A tyrosine almost at the start of the target chain marks this binding site, in a strand flanked by a methionine and a leucine. The target is a STAS domain-containing protein from Armatimonadota, possibly one domain of it, and the binder is a 63-residue miniprotein. Every structure and binding outcome here comes from computation, not experiment.

Target sequence: MYLLSLHEDRSLIEASLGGRVTADEVSVLLDEIDEIVDQFESQGFSLLIDHSLAKTMDQHARAQLADLKDACLSRGAMKIVTVVASDEEVARNVNERFHWAMEGREQYVLDSSRIEWPATKVARTSLAA

Starting binder: GSLYFDSYDDILEVLEAALKKTKDPKKREIIEDFIEFVEEAIEKKGGERYREFSNKYLKRILQ

Computed backbone of the complex, before any changes:
């Protein structure tokens, strides 16, 4: 199961996943995110993926989420934060995606409440007035 | 398109109404699991009461 939110003030796309996470529903989620990214590609955006409440996740669904992160980084994602259920999972993801984590483009956390999101280019265009 | 919601409470209201209408035991289980997820999300995220949500997949489930 998932919920998708758009925070326009921060150019932030938030996907929260919980319960049983299947490849079929993640495929639909990815299509929705792709449509949103088409609107933001020139101004930059951030992505928050919170699967800390997922009870199960299909192996295909995990692979699809990894592909989404790669696609978003190539299309202008300034920062991707993933919320996971344990410190063990944090360490595993940082190891698997080491170069992005070391660049500060990807971050793995237990709680997203303290994340500072990058400013967008849209917020800087008001000088034209 | 997608279903749009203005809050967590709005999602729960829609899901609870759908549960009353749905007789298929498998569909009812999916809706109940979704309600549980939303309740856990409210508890964990604390105070995100008025948030816009969308879900394209849920529309297919509730048909």
């Amino acid at each position: 199961m998932y919920l998708l939110s758009l925070h326009e003030d921060r150019s932030l796309i938030e996907a929260s996943l919980g319960g049983r996470v299947t490849a079929d529903e993640v495929s639909v989620l990815l299509d929705e995110i792709d449509e949103i990214v088409d609107q933001f590609e020139s101004q930059g955006f951030s992505l928050l993926i919170d699967h800390s409440l997922a009870k199960t996740m299909d192996q295909h669904a995990r692979a699809q989420l990894a592909d989404l992160k790669d696609a978003c980084l190539s299309r202008g994602a300034m920062k991707i934060v993933t919320v996971v259920a344990s410190d063990e999972e944090v360490a595993r993801n940082v190891n698997e995606r080491f170069h992005w984590a070391m660049e500060g483009r990807e971050q793995y956390v237990l709680d997203s409440s303290r994340i500072e999101w990058p400013a967008t280019k849209v917020a800087r265009t008001s000088l034209a007035a | 398109g997608s279903l749009y919601f203005d809050s967590y409470d709005d999602i729960l209201e829609v899901l609870e109404a759908a549960l009353k209408k749905t007789k298929d035991p498998k569909k009812r289980e999916i809706i109940e699991d979704f309600i549980e997820f939303v309740e856990e999300a409210i508890e964990k995220k604390g105070g995100e009461r008025y948030r816009e949500f969308s879900n394209k997949y849920l529309k297919r489930i509730l048909q």

The binder's short strand pairs with the target at Leu4. Its second helix lies across target Met1, Leu3 and Leu53, and its third meets target Tyr2, Glu25, Val28 and Glu32. Each variant is built on, and compared with, the best design so far, called the incumbent.

## Variant 1

The change p.Lys56His is predicted to weaken binding and is dropped. Binder Lys56 lies against target Val28 and Glu32. Histidine keeps the backbone hydrogen bond to Glu32 but loses Val28, perhaps because its rigid ring cannot follow that surface.

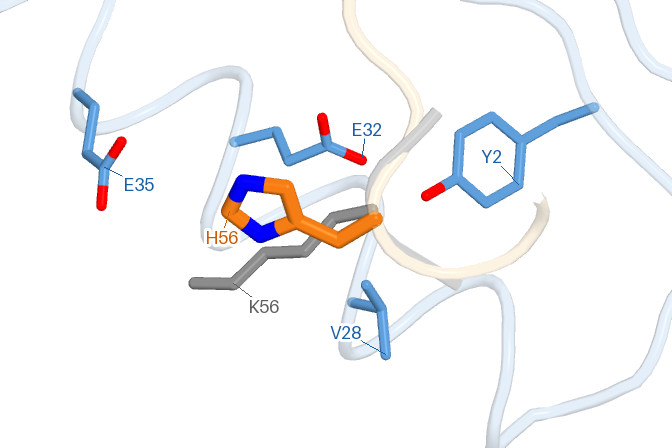
The change p.Lys56His near target Tyr2, Val28, Glu32 and Glu35, with the old side chain gray, the new one orange and target residues blue. These views use one predicted model apiece and draw its polar contacts as dashes; some don't hold up in repeat predictions, and the text doesn't count them.

## Variant 2

Together, p.Asp33Glu and p.Glu52Lys are predicted to be neutral, so the incumbent stays. In the second helix, Glu33 still touches target Met1 and adds a salt bridge to target Arg20. Loop position 52 bonds to target Ser5 through its backbone, which may explain why reversing its charge is tolerated.

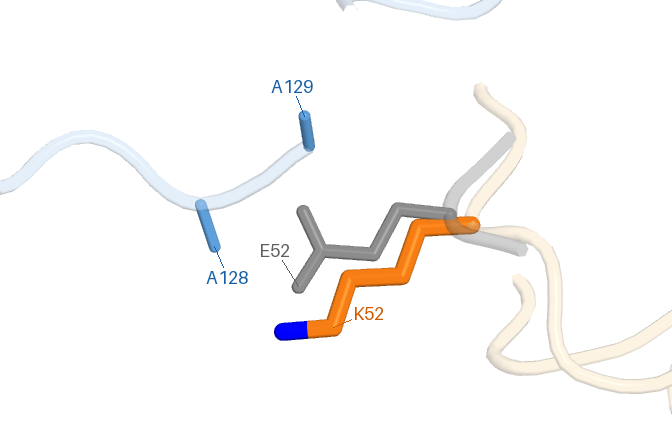
The change p.Glu52Lys, with target Ala128 and Ala129.

## Variant 3

With p.Glu29Phe and p.Lys45Tyr, both in the second helix, computed binding goes up, and this becomes the incumbent. Glu29 had no stable partner, whereas Phe29 rests against target Arg20, a side chain well suited to aromatic rings. Binder Asp33 shifts from target Met1 to Gly19 and Arg20.

Tyr45 hydrogen-bonds to target Asp50, giving up the lysine's salt bridges to target Glu14 and Asp50 and its bond to Ser16. Neither change can take sole credit.

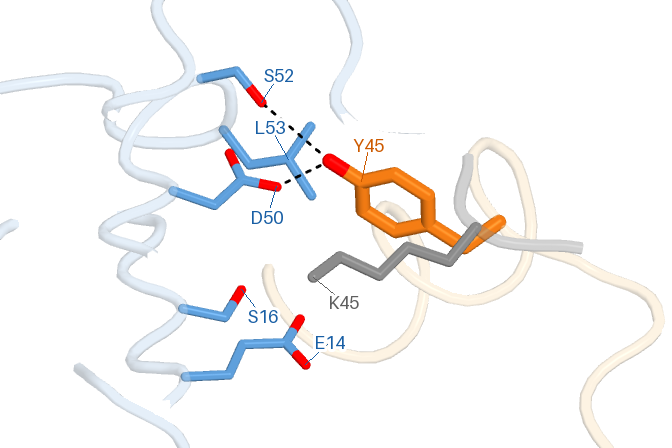
The change p.Lys45Tyr, with target Glu14, Ser16, Asp50, Ser52 and Leu53.

## Variant 4

Combining p.Arg51Tyr and p.Tyr57Asn is predicted to be very harmful, and both are discarded. Loop residue 51 trades its salt bridge with target Glu14 for a hydrogen bond and contact with target Ser5. In the third helix, Tyr57 spans target Met1, Tyr2, Asp24, Glu25 and Val28, a patch the small asparagine only grazes.

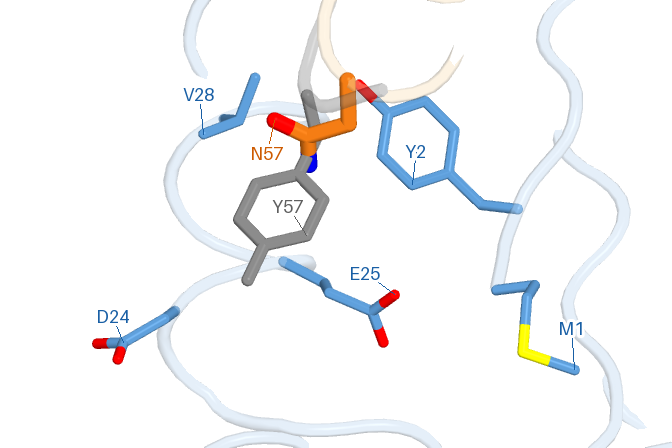
The change p.Tyr57Asn, with target Met1, Tyr2, Asp24, Glu25 and Val28.

## Variant 5

On its own, p.Tyr57Gln is predicted to bind far worse and is set aside. Glutamine touches target Tyr2 and hydrogen-bonds to Glu25, but loses Met1, Asp24, Val28 and the backbone bond to Tyr2. A new polar bond apparently cannot replace the ring's broad coverage.

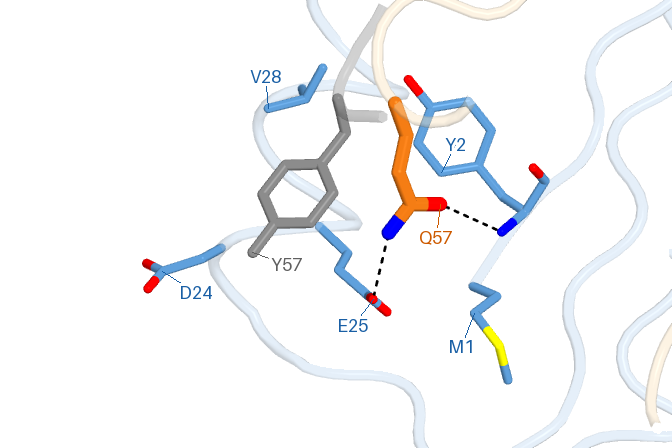
The change p.Tyr57Gln, with target Met1, Tyr2, Asp24, Glu25 and Val28.

## Variant 6

Computed binding goes down with p.Phe34Ile and p.Glu40Ala, leaving the incumbent in place. In the second helix, Phe34 covers target Met1 and Leu3, while isoleucine reaches only Met1. Ala40 retains target Leu53 but cannot pair with target Lys55, which binder Glu36 takes over. That compensation makes position 34 the likelier cause, though it is not tested alone.

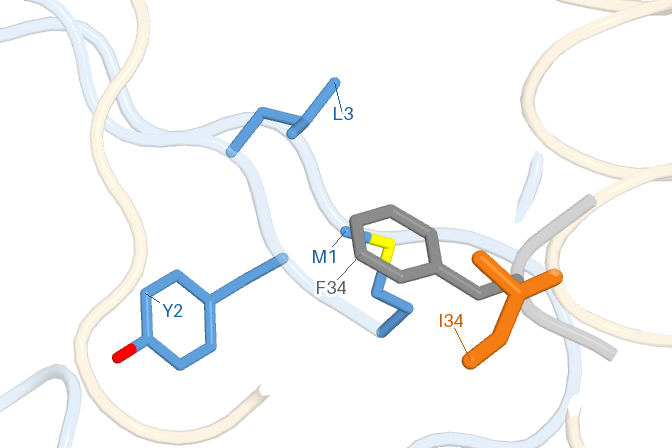
The change p.Phe34Ile, with target Met1, Tyr2 and Leu3.

## Variant 7

The change p.Ile11Arg is predicted to be deleterious and is not kept. From the first helix, Ile11 nestles against target Leu3, which arginine scarcely reaches. A charge probably suits this greasy spot poorly, and binder Arg51 also loses its salt bridge to target Glu14.

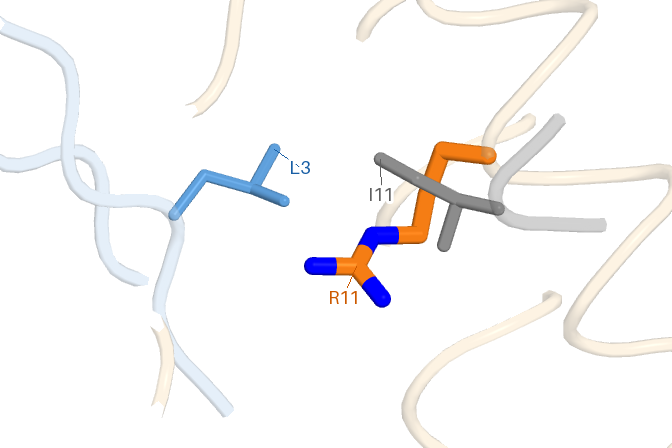
The change p.Ile11Arg, with target Leu3.

## Variant 8

Pairing p.Phe29Tyr with p.Lys44Val leaves computed binding about level, and the incumbent holds. Tyr29 stays against target Arg20 and adds a hydrogen bond to it. Further along the helix, Val44 loses the lysine's bond to target Ser52 and just brushes Leu53. The effects may be small or may cancel.

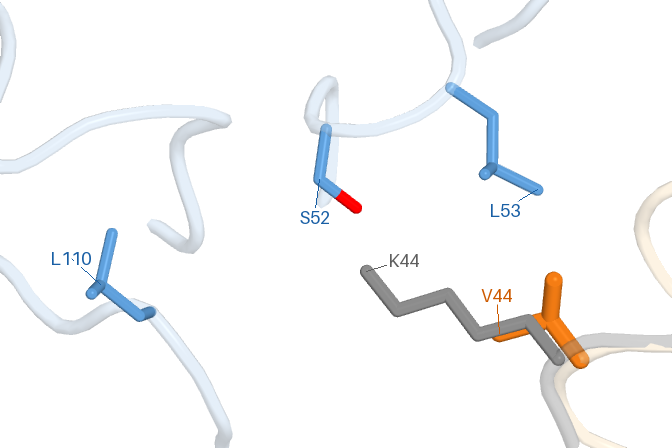
The change p.Lys44Val, with target Ser52, Leu53 and Leu110.

## Variant 9

The changes p.Glu40Gln and p.Lys56Glu are predicted to be harmless, but are not adopted. Gln40 keeps target Leu53, and binder Glu36 again picks up target Lys55. Glu56 loses the incumbent's salt bridge to target Glu35 yet preserves backbone bonds to target Tyr2 and Glu32 and contact with Val28. Fit seems to matter more here than charge.

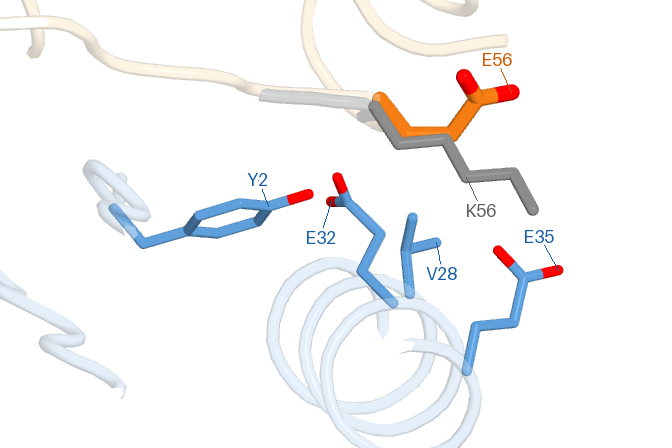
The change p.Lys56Glu, with target Tyr2, Val28, Glu32 and Glu35.

## Variant 10

With p.Glu40Arg and p.Lys56Asn, computed binding is essentially unchanged, so neither is carried forward. Arg40 still touches target Leu53, while binder Glu36 pairs with target Lys55. Asn56 gives up target Glu35 but keeps the backbone bonds and target Val28, the contact that histidine lost.

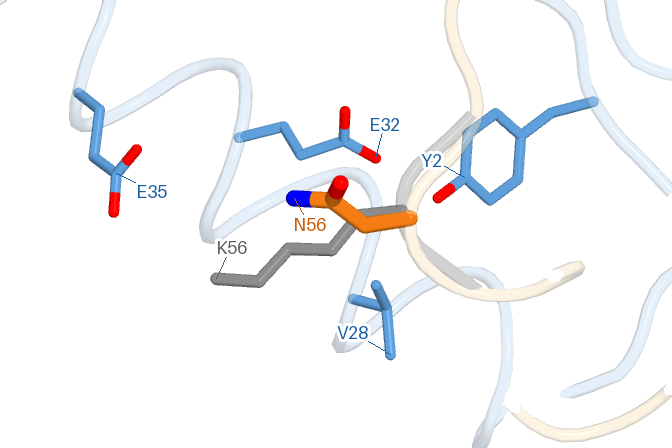
The change p.Lys56Asn, with target Tyr2, Val28, Glu32 and Glu35.

## Variant 11

The single change p.Tyr45Met is predicted to be neutral, and tyrosine stays. Methionine loses the hydrogen bond to target Asp50 and finds no lasting replacement. That bond therefore seems to contribute little.

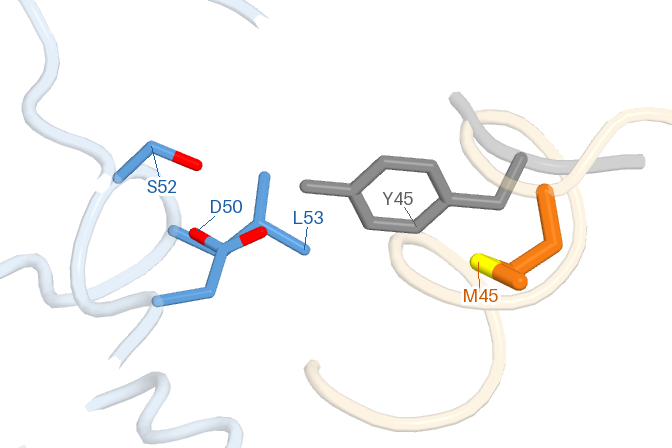
The change p.Tyr45Met, with target Asp50, Ser52 and Leu53.

## Variant 12

Computed binding goes down sharply with p.Phe53Asn, which is rejected. Phe53 sits in the binder's strand against target Leu3. Asparagine still touches that leucine and adds a hydrogen bond to target Ser5, but a small amide probably buries it much less effectively than a ring.

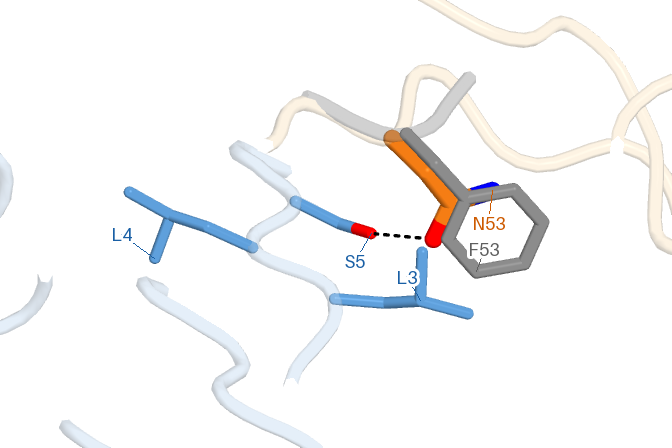
The change p.Phe53Asn, with target Leu3, Leu4 and Ser5.

## Variant 13

The variant carrying p.Phe29His is predicted to bind worse, so Phe29 remains. Histidine touches and hydrogen-bonds to target Arg20. However, binder Asp33 loses its snug fit with target Gly19 and the Arg20 backbone, gaining Met1 contact and an Arg20 salt bridge instead. A larger, less polar ring may support this region better.

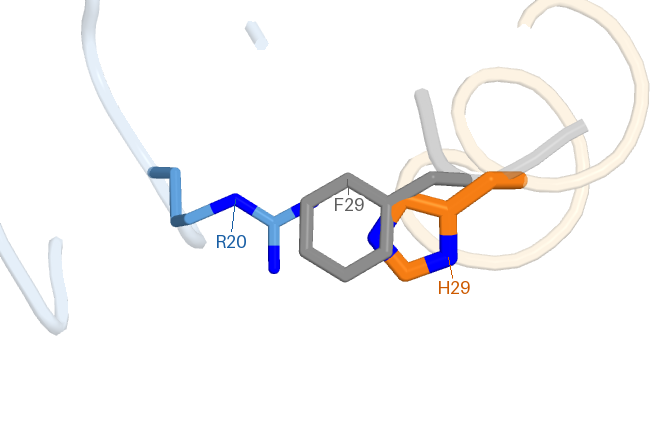
The change p.Phe29His, with target Arg20.

## Variant 14

Together, p.Phe29Trp and p.Tyr57Asn are predicted to weaken binding greatly, and the incumbent stands. Trp29 maintains contact with target Arg20, while Asn57 is left with only target Tyr2 and Glu25. Every replacement of Tyr57 so far accompanies a large predicted loss, so this says little about tryptophan at 29.

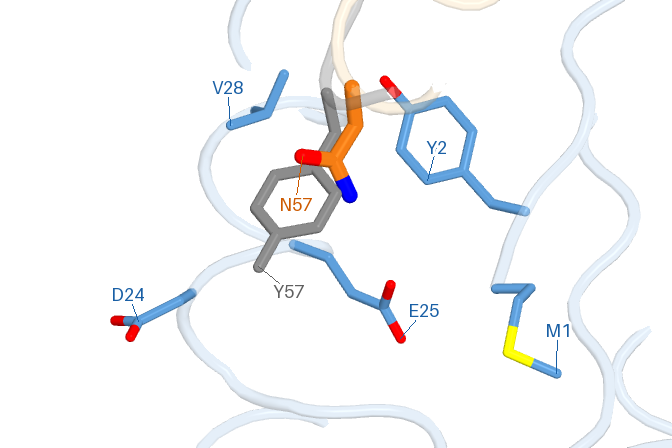
The change p.Tyr57Asn, with target Met1, Tyr2, Asp24, Glu25 and Val28.

## Variant 15

The change p.Asn55Asp is predicted to be strongly deleterious and is abandoned. In the binder's strand, Asn55 lies against target Tyr2 and hydrogen-bonds to its backbone. Aspartate holds no stable contact, and the binder shifts. Though similar in size, it lacks the amide's hydrogen-bond donor and brings a charge, either of which could explain the loss.

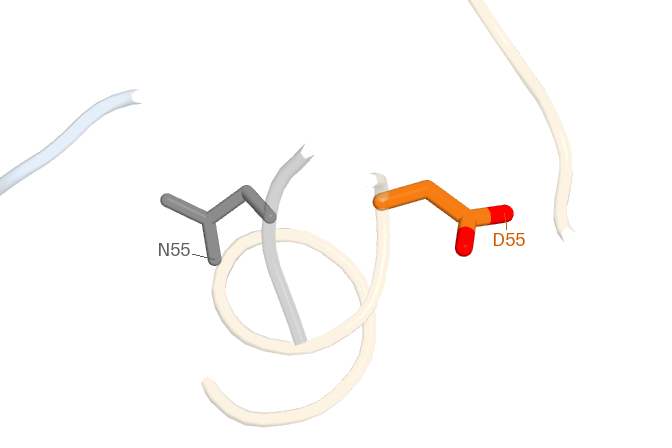
The change p.Asn55Asp, with the old binder laid onto the new pose and no target residue close enough to draw.

## Variant 16

The change p.Phe37Trp is predicted to strengthen binding, giving a new incumbent. From the second helix, both rings touch target Met1, Tyr2, Leu3, Ser16, Leu17, Gly18 and Leu53. The partners alone do not explain the gain, but the larger indole plausibly fills the space over the tiny glycine more completely. Binder Lys44 loses its bond to target Ser52 along the way.

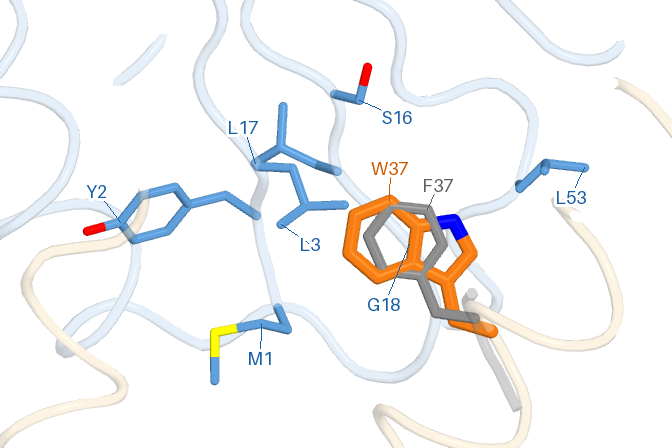
The change p.Phe37Trp, with target Met1, Tyr2, Leu3, Ser16, Leu17, Gly18 and Leu53.

## Variant 17

With p.Arg51Phe, computed binding goes down, and arginine is retained. The ring settles against target Ser5 and His7 but forfeits the salt bridge to target Glu14. At this loop, the charge pair appears more valuable than the new packing.

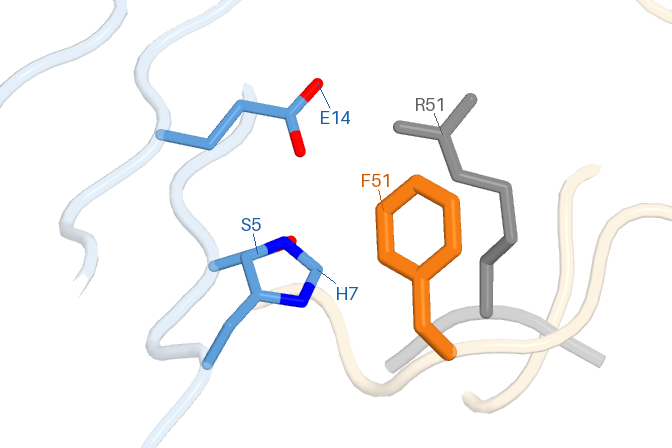
The change p.Arg51Phe, with target Ser5, His7 and Glu14.

## Variant 18

Made alone, p.Asp33Glu is predicted to be harmful and is dropped. Asp33 fits against target Gly19 and Arg20, engaging both the arginine's backbone and its charge. The longer glutamate hardly meets Arg20, and binder Phe29 loses that contact too. In variant 2, Asp33 had yet to form this arrangement, which may be why lengthening it was tolerated there.

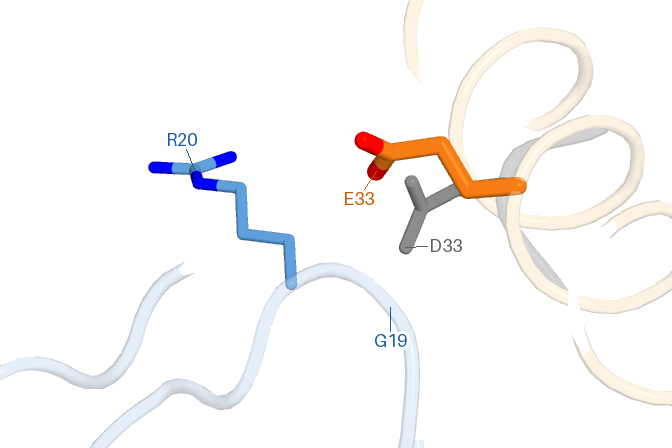
The change p.Asp33Glu, with target Gly19 and Arg20.

## Variant 19

The combination of p.Asp33Glu and p.Trp37Phe is predicted to bind worse, so the incumbent stays. Glu33 reaches target Met1 and keeps an Arg20 salt bridge, but loses target Gly19 and the backbone bond. Binder Phe29 again leaves Arg20. Phe37 has the same partners as tryptophan, with a smaller ring. Variants 16 and 18 suggest that both changes cost something.

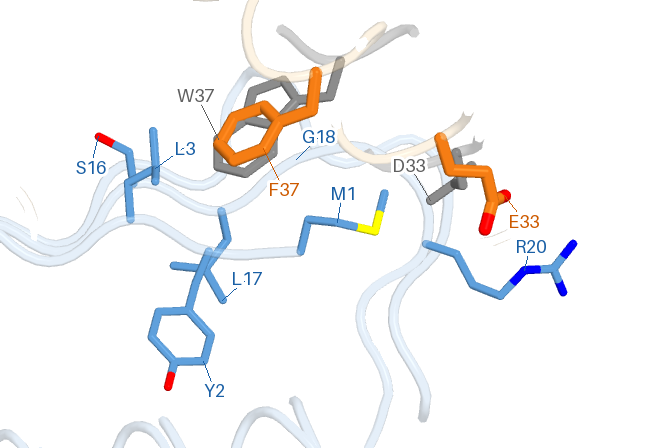
The changes p.Trp37Phe and p.Asp33Glu, with target Met1, Tyr2, Leu3, Ser16, Leu17, Gly18 and Arg20.

## What this target wants

The best design is variant 16, carrying p.Glu29Phe, p.Lys45Tyr and p.Phe37Trp. It is predicted to bind far better than the starting binder, with a confidently modelled interface.

Final binder: GSLYFDSYDDILEVLEAALKKTKDPKKRFIIEDFIEWVEEAIEKYGGERYREFSNKYLKRILQ

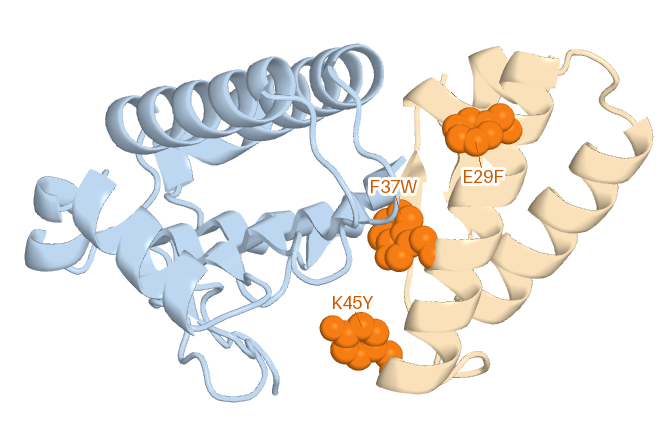
The final complex, with the target pale blue, the binder pale orange and side chains that differ from the start as orange spheres.

The predictions favor generous nonpolar coverage of the target's first strand. Binder Tyr57 spreads across target Tyr2 and the adjoining helix, while Phe53, Ile11 and probably Phe34 are needed around target Leu3. Tryptophan is preferred over phenylalanine at binder position 37.

The favored polar residues are specific: a neutral Asn55 against target Tyr2, Arg51 opposite target Glu14, and a short Asp33 at target Arg20, supported by phenylalanine or perhaps tyrosine at 29. Binder positions 40, 44, 45, 52 and 56 look more forgiving, although most were varied only in pairs, and 56 seems to need its contact with target Val28.

The predictions argue against small amides at binder positions 53 and 57, a charge at 11 or 55, histidine at 29 or 56, and lengthening Asp33 once it is seated. In these models, a new hydrogen bond does not make up for losing a well-placed aromatic ring.